Fitting a helical minibinder to ribosomal protein uL10

The binding site on large ribosomal subunit protein uL10 from Thermotogota posed a problem of mixed chemistry. Its helices presented many leucines, isoleucines and valines, interspersed with charged side chains. A binder had to cover the greasy surface while leaving those charges either in water or beside a suitable partner.

The target sequence was: MLTRQQKELIVKEMSEIFKKTSLILFADFLGFTVADLTELRSRLREKYGDGARFRVVKNTLLNLALKNAEYEGYEEFLKGPTAVLYVTEGDPVEAVKIIYNFYKDKKADLSRLKGGFLEGKKFTAEEVENIAKLPSKEELYAMLVGRVKAPITGLVFALSGILRNLVYVLNAIKEKKSE

The starting binder sequence was: SEAVARRILERIFGRIVRIQKEEAARIVEEVYEAMGGKSGIVRMILEYYKREIEEELDRQADRQIERIMEMIRQ

Computed backbone of the complex, before any changes:
């Protein structure tokens, strides 16, 4: 049982965190064992170190912290048992992927991922799957590399001409220096 | 001169980067539509990733230009 002083410290701490986070994701954690939650926290630590955290917090304290941090529209997320996943450093989308895949691996009801805020924009439970299934930045870059090879090949002739002009300039510089 | 060589390289890599950015934009639109084409949060994330990719493409071009210029100076 938390004292009033301990509750006030939690609210102050969480308020400061929520002012700085790139992600707040609200999740129902009921039915997970301590071992399960330790595994989730381990996956987050491996990717983010201290830059992301999954934390069980009473709804009344979350409500106060979110109000203090000037968030709006969060009340629907604070119904039932609630944990919060927040990201202060790194790509917030990867944290959504981690928790989504964790719930999926444990065969938990994915609707327990209630939604939240990403870079200040509210997203719903229905949108969690969409965020989790987005290609990563690296995957998008790989798609780009694979597709531009064909267009770049078509430009090789034009670039060869420009490169040949560069060689002519370099040879002219060499001949001028040799005189 | 070095100035002429750099200007030529900037034009070459400028064309390469422009093609790459155009294709990145097409990929983003295709992914957005494949995701249903309705989610503002998905659009926001994809636009952010596109911007980061575009910045990396610019940095890569700059690095290549400097690499080639250093070779020319030797």
């Amino acid at each position: 049982m938390l004292t009033r002083q301990q509750k006030e410290l939690i609210v102050k701490e969480m308020s400061e965190i929520f002012k700085k986070t790139s992600l707040i994701l609200f999740a129902d954690f009921l039915g997970f064992t301590v071992a399960d939650l330790t595994e989730l926290r381990s996956r987050l630590r491996e990717k983010y170190g201290d830059g992301a955290r999954f934390r069980v917090v009473k709804n009344t304290l979350l409500n106060l912290a979110l109000k203090n941090a000037e968030y709006e529209g969060y009340e629907e997320f604070l119904k039932g048992p609630t944990a919060v996943l927040y990201v202060t450093e790194g790509d917030p989308v990867e944290a959504v992927k981690i928790i989504y895949n964790f719930y999926k691996d444990k065969k938990a009801d994915l609707s327990r991922l209630k939604g939240g805020f990403l870079e200040g924009k509210k997203f719903t439970a229905e949108e969690v799957e969409n965020i989790a299934k987005l290609p990563s930045k690296e995957e998008l870059y790989a798609m780009l590399v694979g597709r531009v090879k064909a267009p770049i090949t078509g430009l090789v002739f034009a670039l060869s001409g420009i490169l040949r002009n560069l060689v002519y300039v370099l040879n002219a510089i060499k001949e001028k220096k040799s005189e | 001169s070095e100035a002429v060589a750099r200007r030529i390289l900037e034009r070459i890599f400028g064309r390469i980067v422009r093609i790459q950015k155009e294709e990145a934009a097409r990929i983003v639109e295709e992914v957005y539509e494949a995701m249903g084409g309705k989610s503002g949060i998905v659009r926001m994330i994809l636009e952010y990733y596109k911007r980061e990719i575009e910045e990396e493409l610019d940095r890569q071009a700059d690095r290549q230009i400097e690499r080639i210029m250093e070779m020319i100076r030797q």

The binder had 74 residues, arranged as two helices joined by a loop. Below, residues numbered up to 74 belong to the binder, and those numbered 91 or higher belong to the target. All structures and binding effects described here came from computation, and none was measured. Each candidate carried one or two swaps and was compared with the parent, meaning the best design up to that point.

The first candidate changed Ile53 to Val in the second helix, and the modelled interaction got much weaker. Isoleucine had rested against the target's Leu140 and Tyr141, whereas valine only grazed Tyr141 and Leu144. The binder's Ala24 also lost its contact with Leu144. Valine is just one carbon smaller, so the fit here appeared to depend closely on reach.

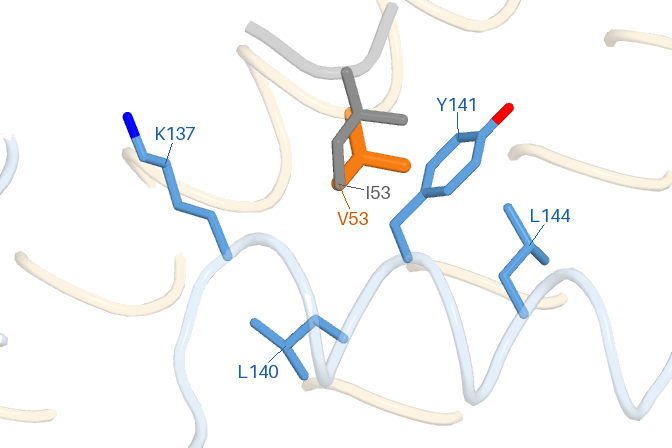
Ile53 to Val, with the old side chain in gray, the new one in orange, and target residues Lys137, Leu140, Tyr141 and Leu144 in blue. Dashes in these pictures mark polar contacts in a single prediction; the text counts only contacts that most of the models share.

Swapping Ile12 to Val in the first helix left predicted binding about the same. Isoleucine had brushed the target's Leu159 and Leu163, and valine settled against Leu159. The same loss of a carbon was thus tolerated here, probably because the original contact was loose. The starting design remained the parent.

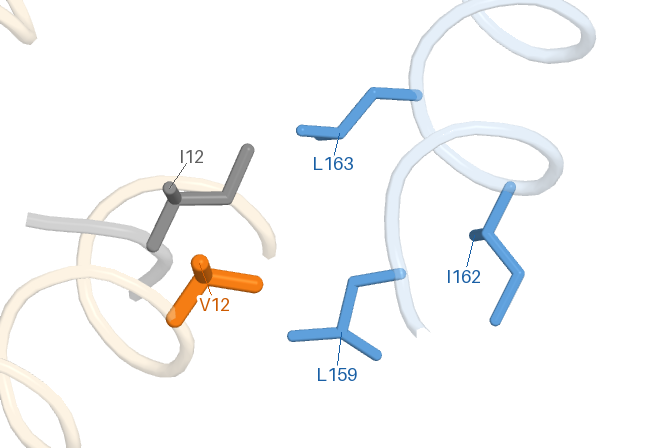
Ile12 to Val beside target residues Leu159, Ile162 and Leu163.

The next candidate combined Leu57 to Glu with Ile72 to Tyr, both in the second helix, and the modelled interaction held steady. Position 57 gave up hydrophobic contact with Leu144 for a hydrogen bond to Tyr141 and a salt bridge with Lys149, while position 72 shifted from Leu170 to Val167. Elsewhere, the binder's Gln60 and Met71 gained contacts, and Ala24 and Ser39 lost theirs. Gains and losses may have cancelled, and neither swap was kept.

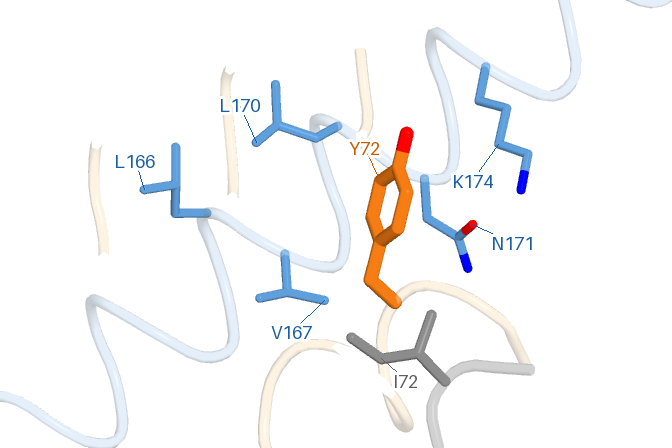
Ile72 to Tyr near target residues Leu166, Val167, Leu170, Asn171 and Lys174.

Changing Met35 to Tyr, near the end of the first helix, was predicted to boost binding. Methionine had lain against the target's Asn130 and Lys133. Tyrosine kept Lys133 and met Pro135 in place of Asn130, and the binder's Ile41 picked up Leu118. Aromatic rings often sit well against proline, and tyrosine has fewer flexible bonds to immobilize than methionine, so either property could have helped. This candidate became the parent.

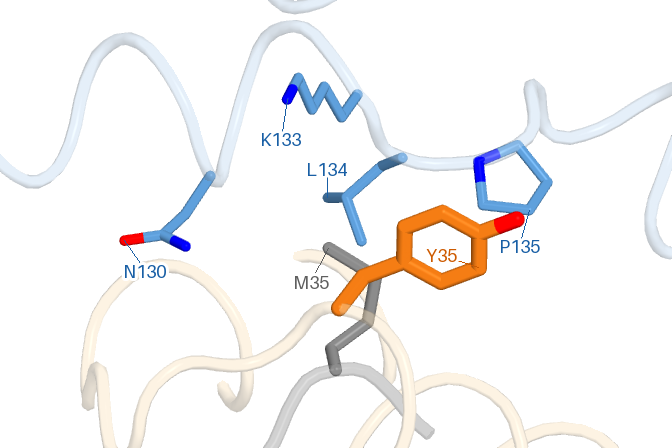
Met35 to Tyr with target residues Asn130, Lys133, Leu134 and Pro135.

With Glu23 to Leu and Gln74 to Glu added to that parent, the modelled interaction got weaker. In the first helix, Glu23 had formed a salt bridge with Arg147 while also touching Leu144 and Val148. Leucine retained only Leu144, and neighbouring Ala24 lost its contact with that residue. At the binder's tail, position 74 went from no stable contact to a faint one with Arg164. The missing salt bridge was a plausible cause, although the swaps were not tested separately.

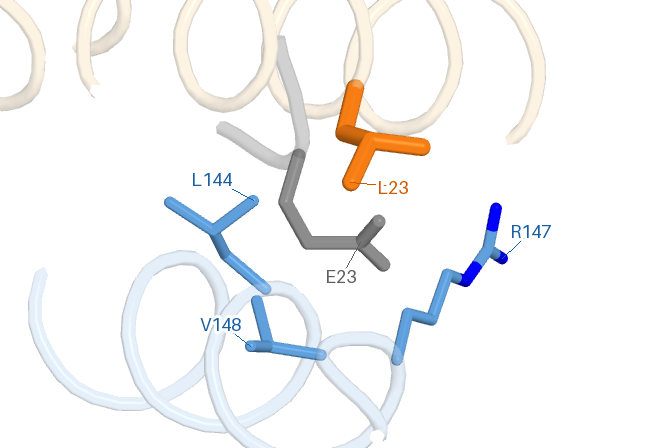
Glu23 to Leu facing target residues Leu144, Arg147 and Val148.

Leu9 to Asp together with Gln20 to Met was predicted to diminish binding. Leu9 had nestled against the target's Leu163, but aspartate found no lasting partner. Farther along the first helix, methionine made firmer contact with Leu144 and Val148 than glutamine had. Placing a short, charged group by a greasy surface may have outweighed that added packing, though the methionine could also have carried a cost.

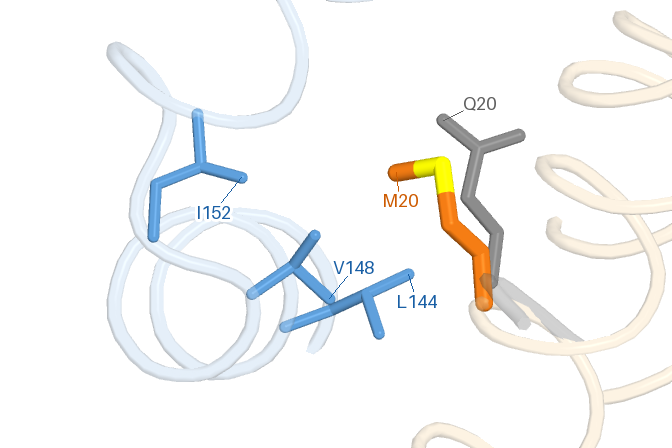
Gln20 to Met among target residues Leu144, Val148 and Ile152.

Ala5 to Pro and Ile41 to Met made no appreciable difference to predicted binding. Proline reached the target's Leu170, where alanine had made no steady contact. At the start of the second helix, methionine preserved the contacts with Leu118, Lys121, Phe123 and Ile131 but dropped Glu127. Proline usually disrupts helices, and its place near the beginning of one may have limited the harm. The parent was retained.

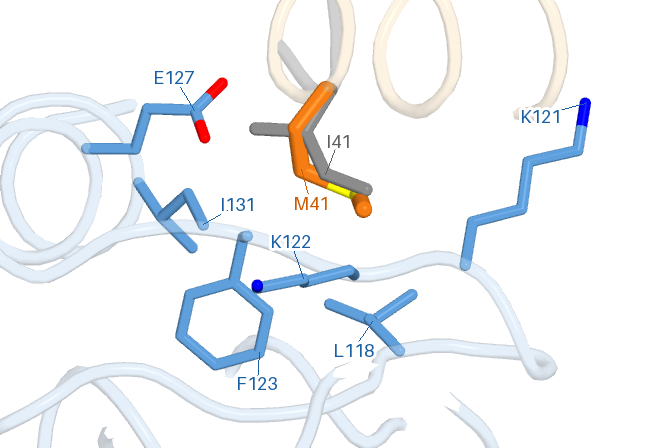
Ile41 to Met with target residues Leu118, Lys121, Phe123, Glu127 and Ile131.

After a swap of Gln60 to Arg, the modelled interaction was essentially unchanged. Both side chains made a hydrogen bond from the second helix to the target's Tyr141, and arginine also leaned against that residue. The extra contact brought no evident benefit, so glutamine stayed.

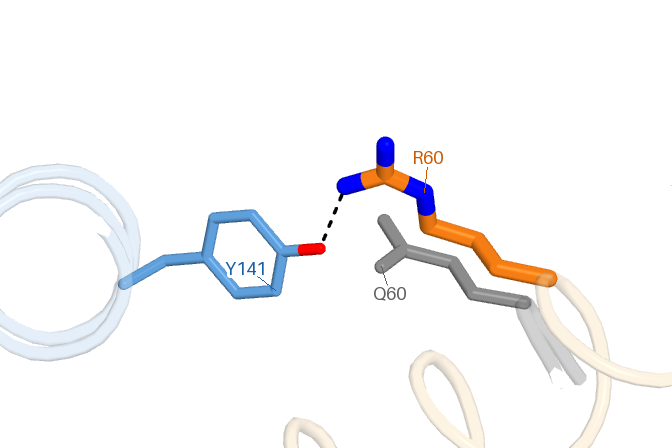
Gln60 to Arg next to target residue Tyr141.

A candidate carrying Glu30 to Val and Tyr49 to Lys was predicted to diminish binding sharply. Valine lost the salt bridge from Glu30 to Arg147 and put nothing in its place. In the second helix, Tyr49 had hydrogen bonded to Asp91 while fitting against Val93, Lys137 and Leu140, of which lysine kept only Leu140. The salt bridge from the binder's Glu52 to Lys137 was among further losses. Both swaps removed well-matched chemistry, so the decline could not be assigned to either alone.

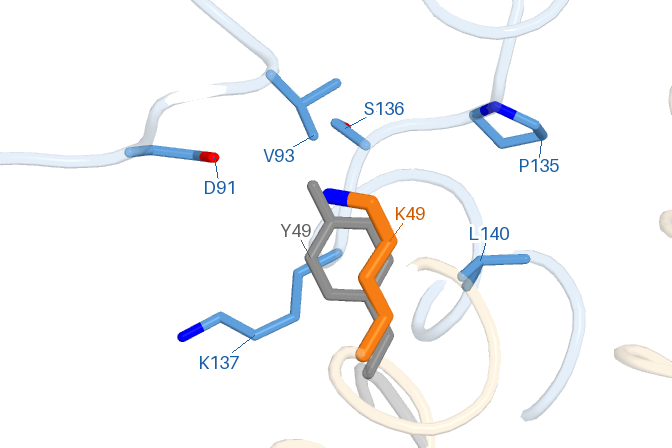
Tyr49 to Lys amid target residues Asp91, Val93, Lys137 and Leu140.

Pairing Glu23 to Gln with Ile45 to Tyr made the modelled interaction far weaker. Neutral glutamine could not sustain the salt bridge with Arg147 and touched only Val148. Ile45, in the second helix, had occupied a hydrophobic patch formed by Val93, Leu118, Ile131 and Leu134. Tyrosine kept the first two but exchanged the others for Pro92 and Glu119, suggesting that the ring did not fit where isoleucine had. Either change could have been costly.

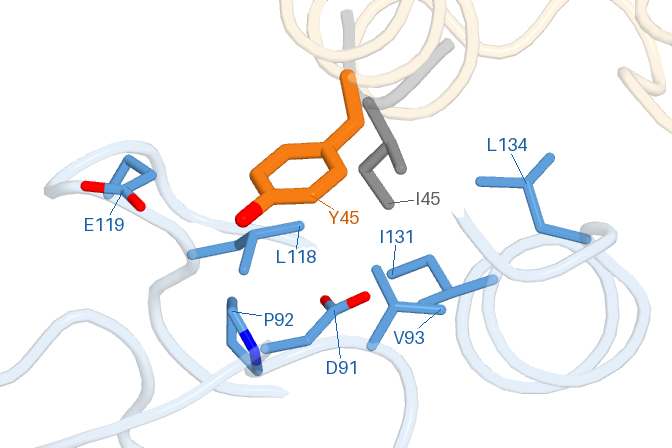
Ile45 to Tyr with target residues Pro92, Val93, Leu118, Glu119, Ile131 and Leu134.

Ile27 to Val with Arg73 to Tyr was predicted to diminish binding greatly. From the first helix, Ile27 had spanned the target's Met143, Leu144 and Arg147, and valine no longer reached Leu144. Arg73 had lacked a stable partner, and tyrosine only skimmed Leu170 and Lys174. A new contact between the binder's Ile8 and Leu166 did not compensate. A gap over Leu144 was one reasonable explanation, but an effect of Tyr73 could not be excluded.

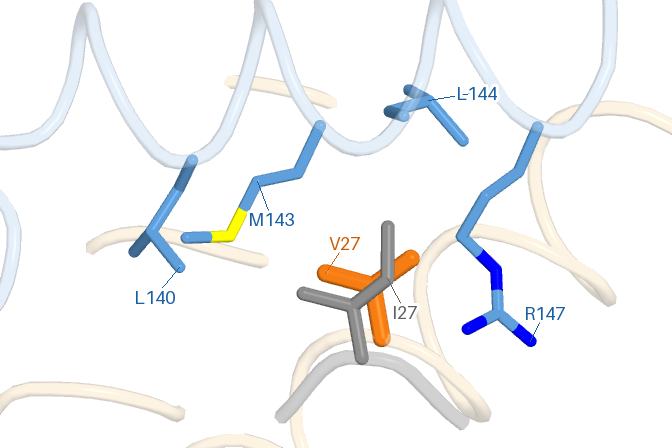
Ile27 to Val opposite target residues Leu140, Met143, Leu144 and Arg147.

When Ile45 to Val was tried alone, the modelled interaction got weaker. Valine held on to Val93 and Leu134 but fell short of Leu118 and Ile131. Since the larger tyrosine had also left part of this patch uncovered, isoleucine seemed to offer the closest match in size and shape of the three.

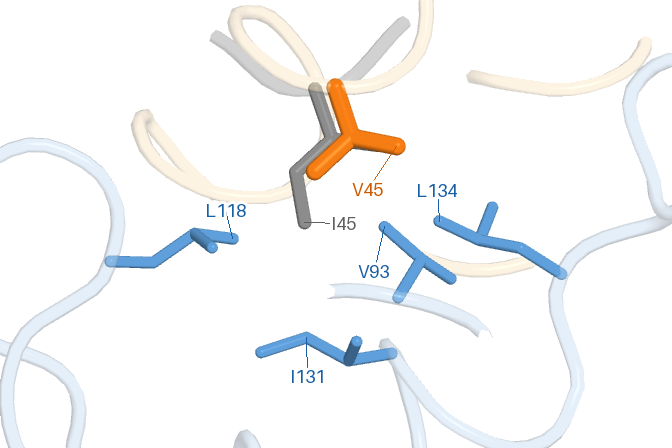
Ile45 to Val among target residues Val93, Leu118, Ile131 and Leu134.

The combination of Ile12 to Met and Glu52 to Asn diminished predicted binding. Methionine kept Leu159 and added Leu163. In the second helix, Glu52 had lain along the target's Lys137 and formed a salt bridge with it, whereas the shorter, neutral asparagine hardly reached it. Position 12 had already tolerated one substitution, which made the lost charge pair the likelier cause without proving it.

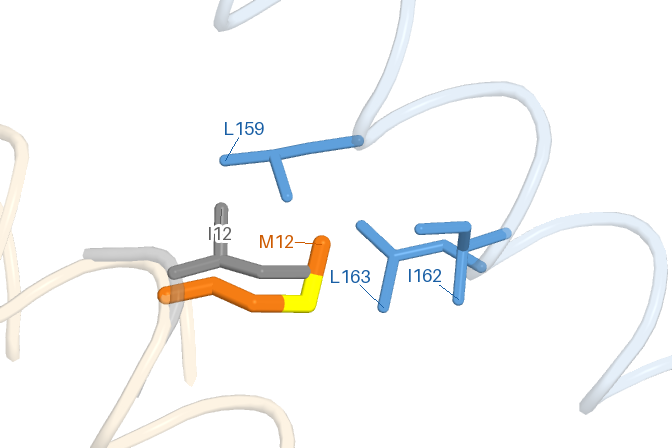
Ile12 to Met beside target residues Leu159, Ile162 and Leu163.

Changing Gln20 to Ile made the modelled interaction much weaker. Locally the packing increased, since glutamine had only brushed Leu144, Val148 and Ile152, while isoleucine pressed against Leu144 and Ile152. On the binder's other helix, however, Ile53 lost Leu140, Leu57 lost Leu144, and Gln60 lost its hydrogen bond to Tyr141. The branched side chain may have altered how the two helices sat on the target, gaining contact in one place at the expense of a whole stretch nearby.

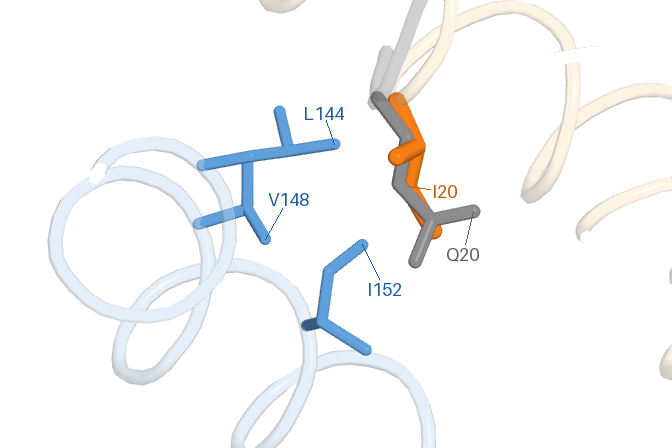
Gln20 to Ile with target residues Leu144, Val148 and Ile152.

Ile19 to Thr together with Tyr48 to Arg was predicted to boost binding. Position 19, in the first helix, had no stable target contact before or after. Tyr48 had none either, but arginine extended from the second helix to form salt bridges with Asp91 and Glu119. A long, positive side chain suited this acidic pair and offered the most visible explanation, although the threonine's contribution was not separated out. Both swaps joined Tyr35 in the new parent.

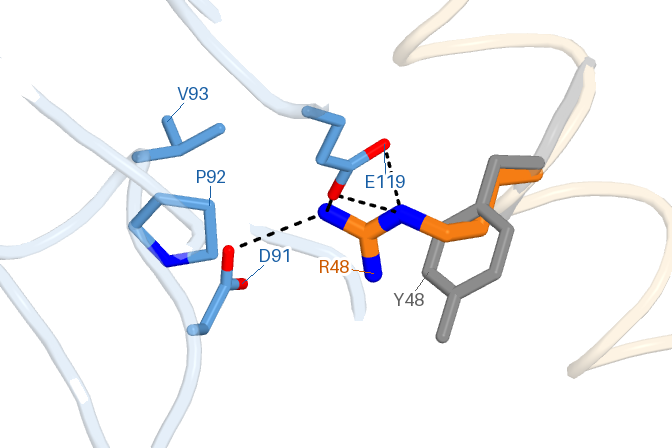
Tyr48 to Arg near target residues Asp91, Pro92, Val93 and Glu119.

Against that parent, Arg48 to Phe with Tyr49 to Lys gave a weaker modelled interaction. Phenylalanine still touched Glu119 but could form neither salt bridge. Lysine paired with Asp91 and kept Leu140, yet lost tyrosine's contacts with Val93 and Lys137. As in the earlier candidate containing Lys49, the salt bridge from Glu52 to Lys137 vanished, hinting that the tyrosine ring helped to position the target's lysine.

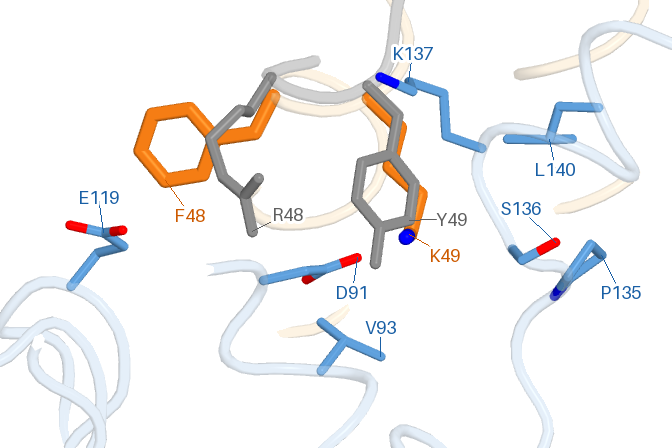
Arg48 to Phe and Tyr49 to Lys with target residues Asp91, Val93, Glu119, Lys137 and Leu140.

Swapping Ser39 to Ala and Arg48 to Met was predicted to diminish binding. In the binder's loop, serine had hydrogen bonded to Glu127, while alanine merely grazed Glu127 and Asn130. Methionine lay against Glu119 as arginine had, but without the salt bridges. Elsewhere, Phe13 gained Leu155 and Ile53 lost Lys137. Both swaps took polar partners away from acidic target residues, which probably mattered, though their shares remained unknown.

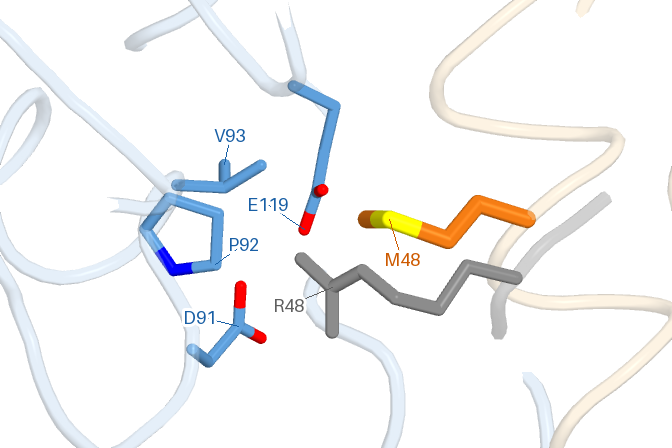
Arg48 to Met near target residues Asp91, Pro92, Val93 and Glu119.

Val4 to Leu and Phe13 to Tyr, both in the first helix, left the modelled interaction about as strong as before. Leucine touched Leu170 more lightly than valine had. Tyrosine preserved the ring's contacts with Ile152 and Leu159 and added a hydrogen bond to the backbone of Ile152, while the binder's Ile72 lost Arg164. These small changes may have offset one another, and neither swap was carried forward.

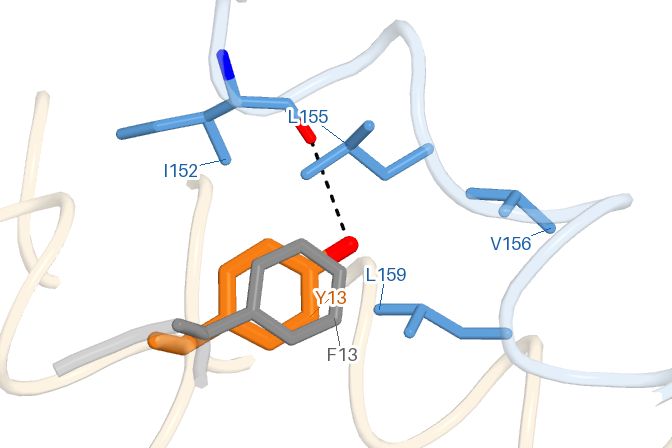
Phe13 to Tyr alongside target residues Ile152, Leu155, Val156 and Leu159.

The best design overall therefore carried Ile19 to Thr, Met35 to Tyr and Tyr48 to Arg. It was predicted to bind more strongly than the starting design, and its interface was modelled with confidence.

Its sequence was: SEAVARRILERIFGRIVRTQKEEAARIVEEVYEAYGGKSGIVRMILERYKREIEEELDRQADRQIERIMEMIRQ

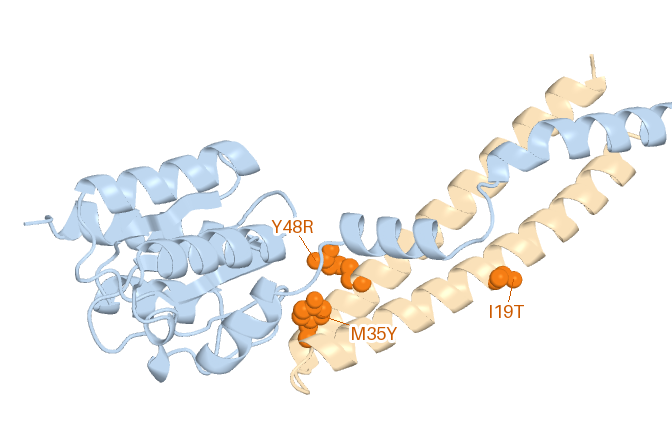
The whole final complex, with the target in pale blue, the binder in pale orange, and the side chains that differ from the start as orange spheres.

Taken together, the predictions favored closely fitted hydrophobic side chains along the middle of the interface. Isoleucine suited binder position 45, against Val93, Leu118, Ile131 and Leu134, and position 53, against Leu140 and Tyr141. Tyrosine suited position 35, beside Lys133 and Pro135. Paired swaps gave less direct support for keeping Leu9 and Ile27, and for Tyr49, which supplied both a ring for packing and a hydroxyl for Asp91.

Around that core, the favored designs matched the target's charges, with Glu23 and Glu30 facing Arg147, Glu52 facing Lys137, Arg48 facing Asp91 and Glu119, and Ser39 hydrogen bonding to Glu127. This evidence also came from paired swaps. Positions 4, 5, 13, 41, 57, 60 and 72 tolerated the alternatives tried, as position 12 did valine. The predictions argued against shortening the well-fitted isoleucines, removing the charge from salt bridges, putting an acid against the target's leucines, or introducing isoleucine at position 20, where closer local packing came with lost contacts along the other helix.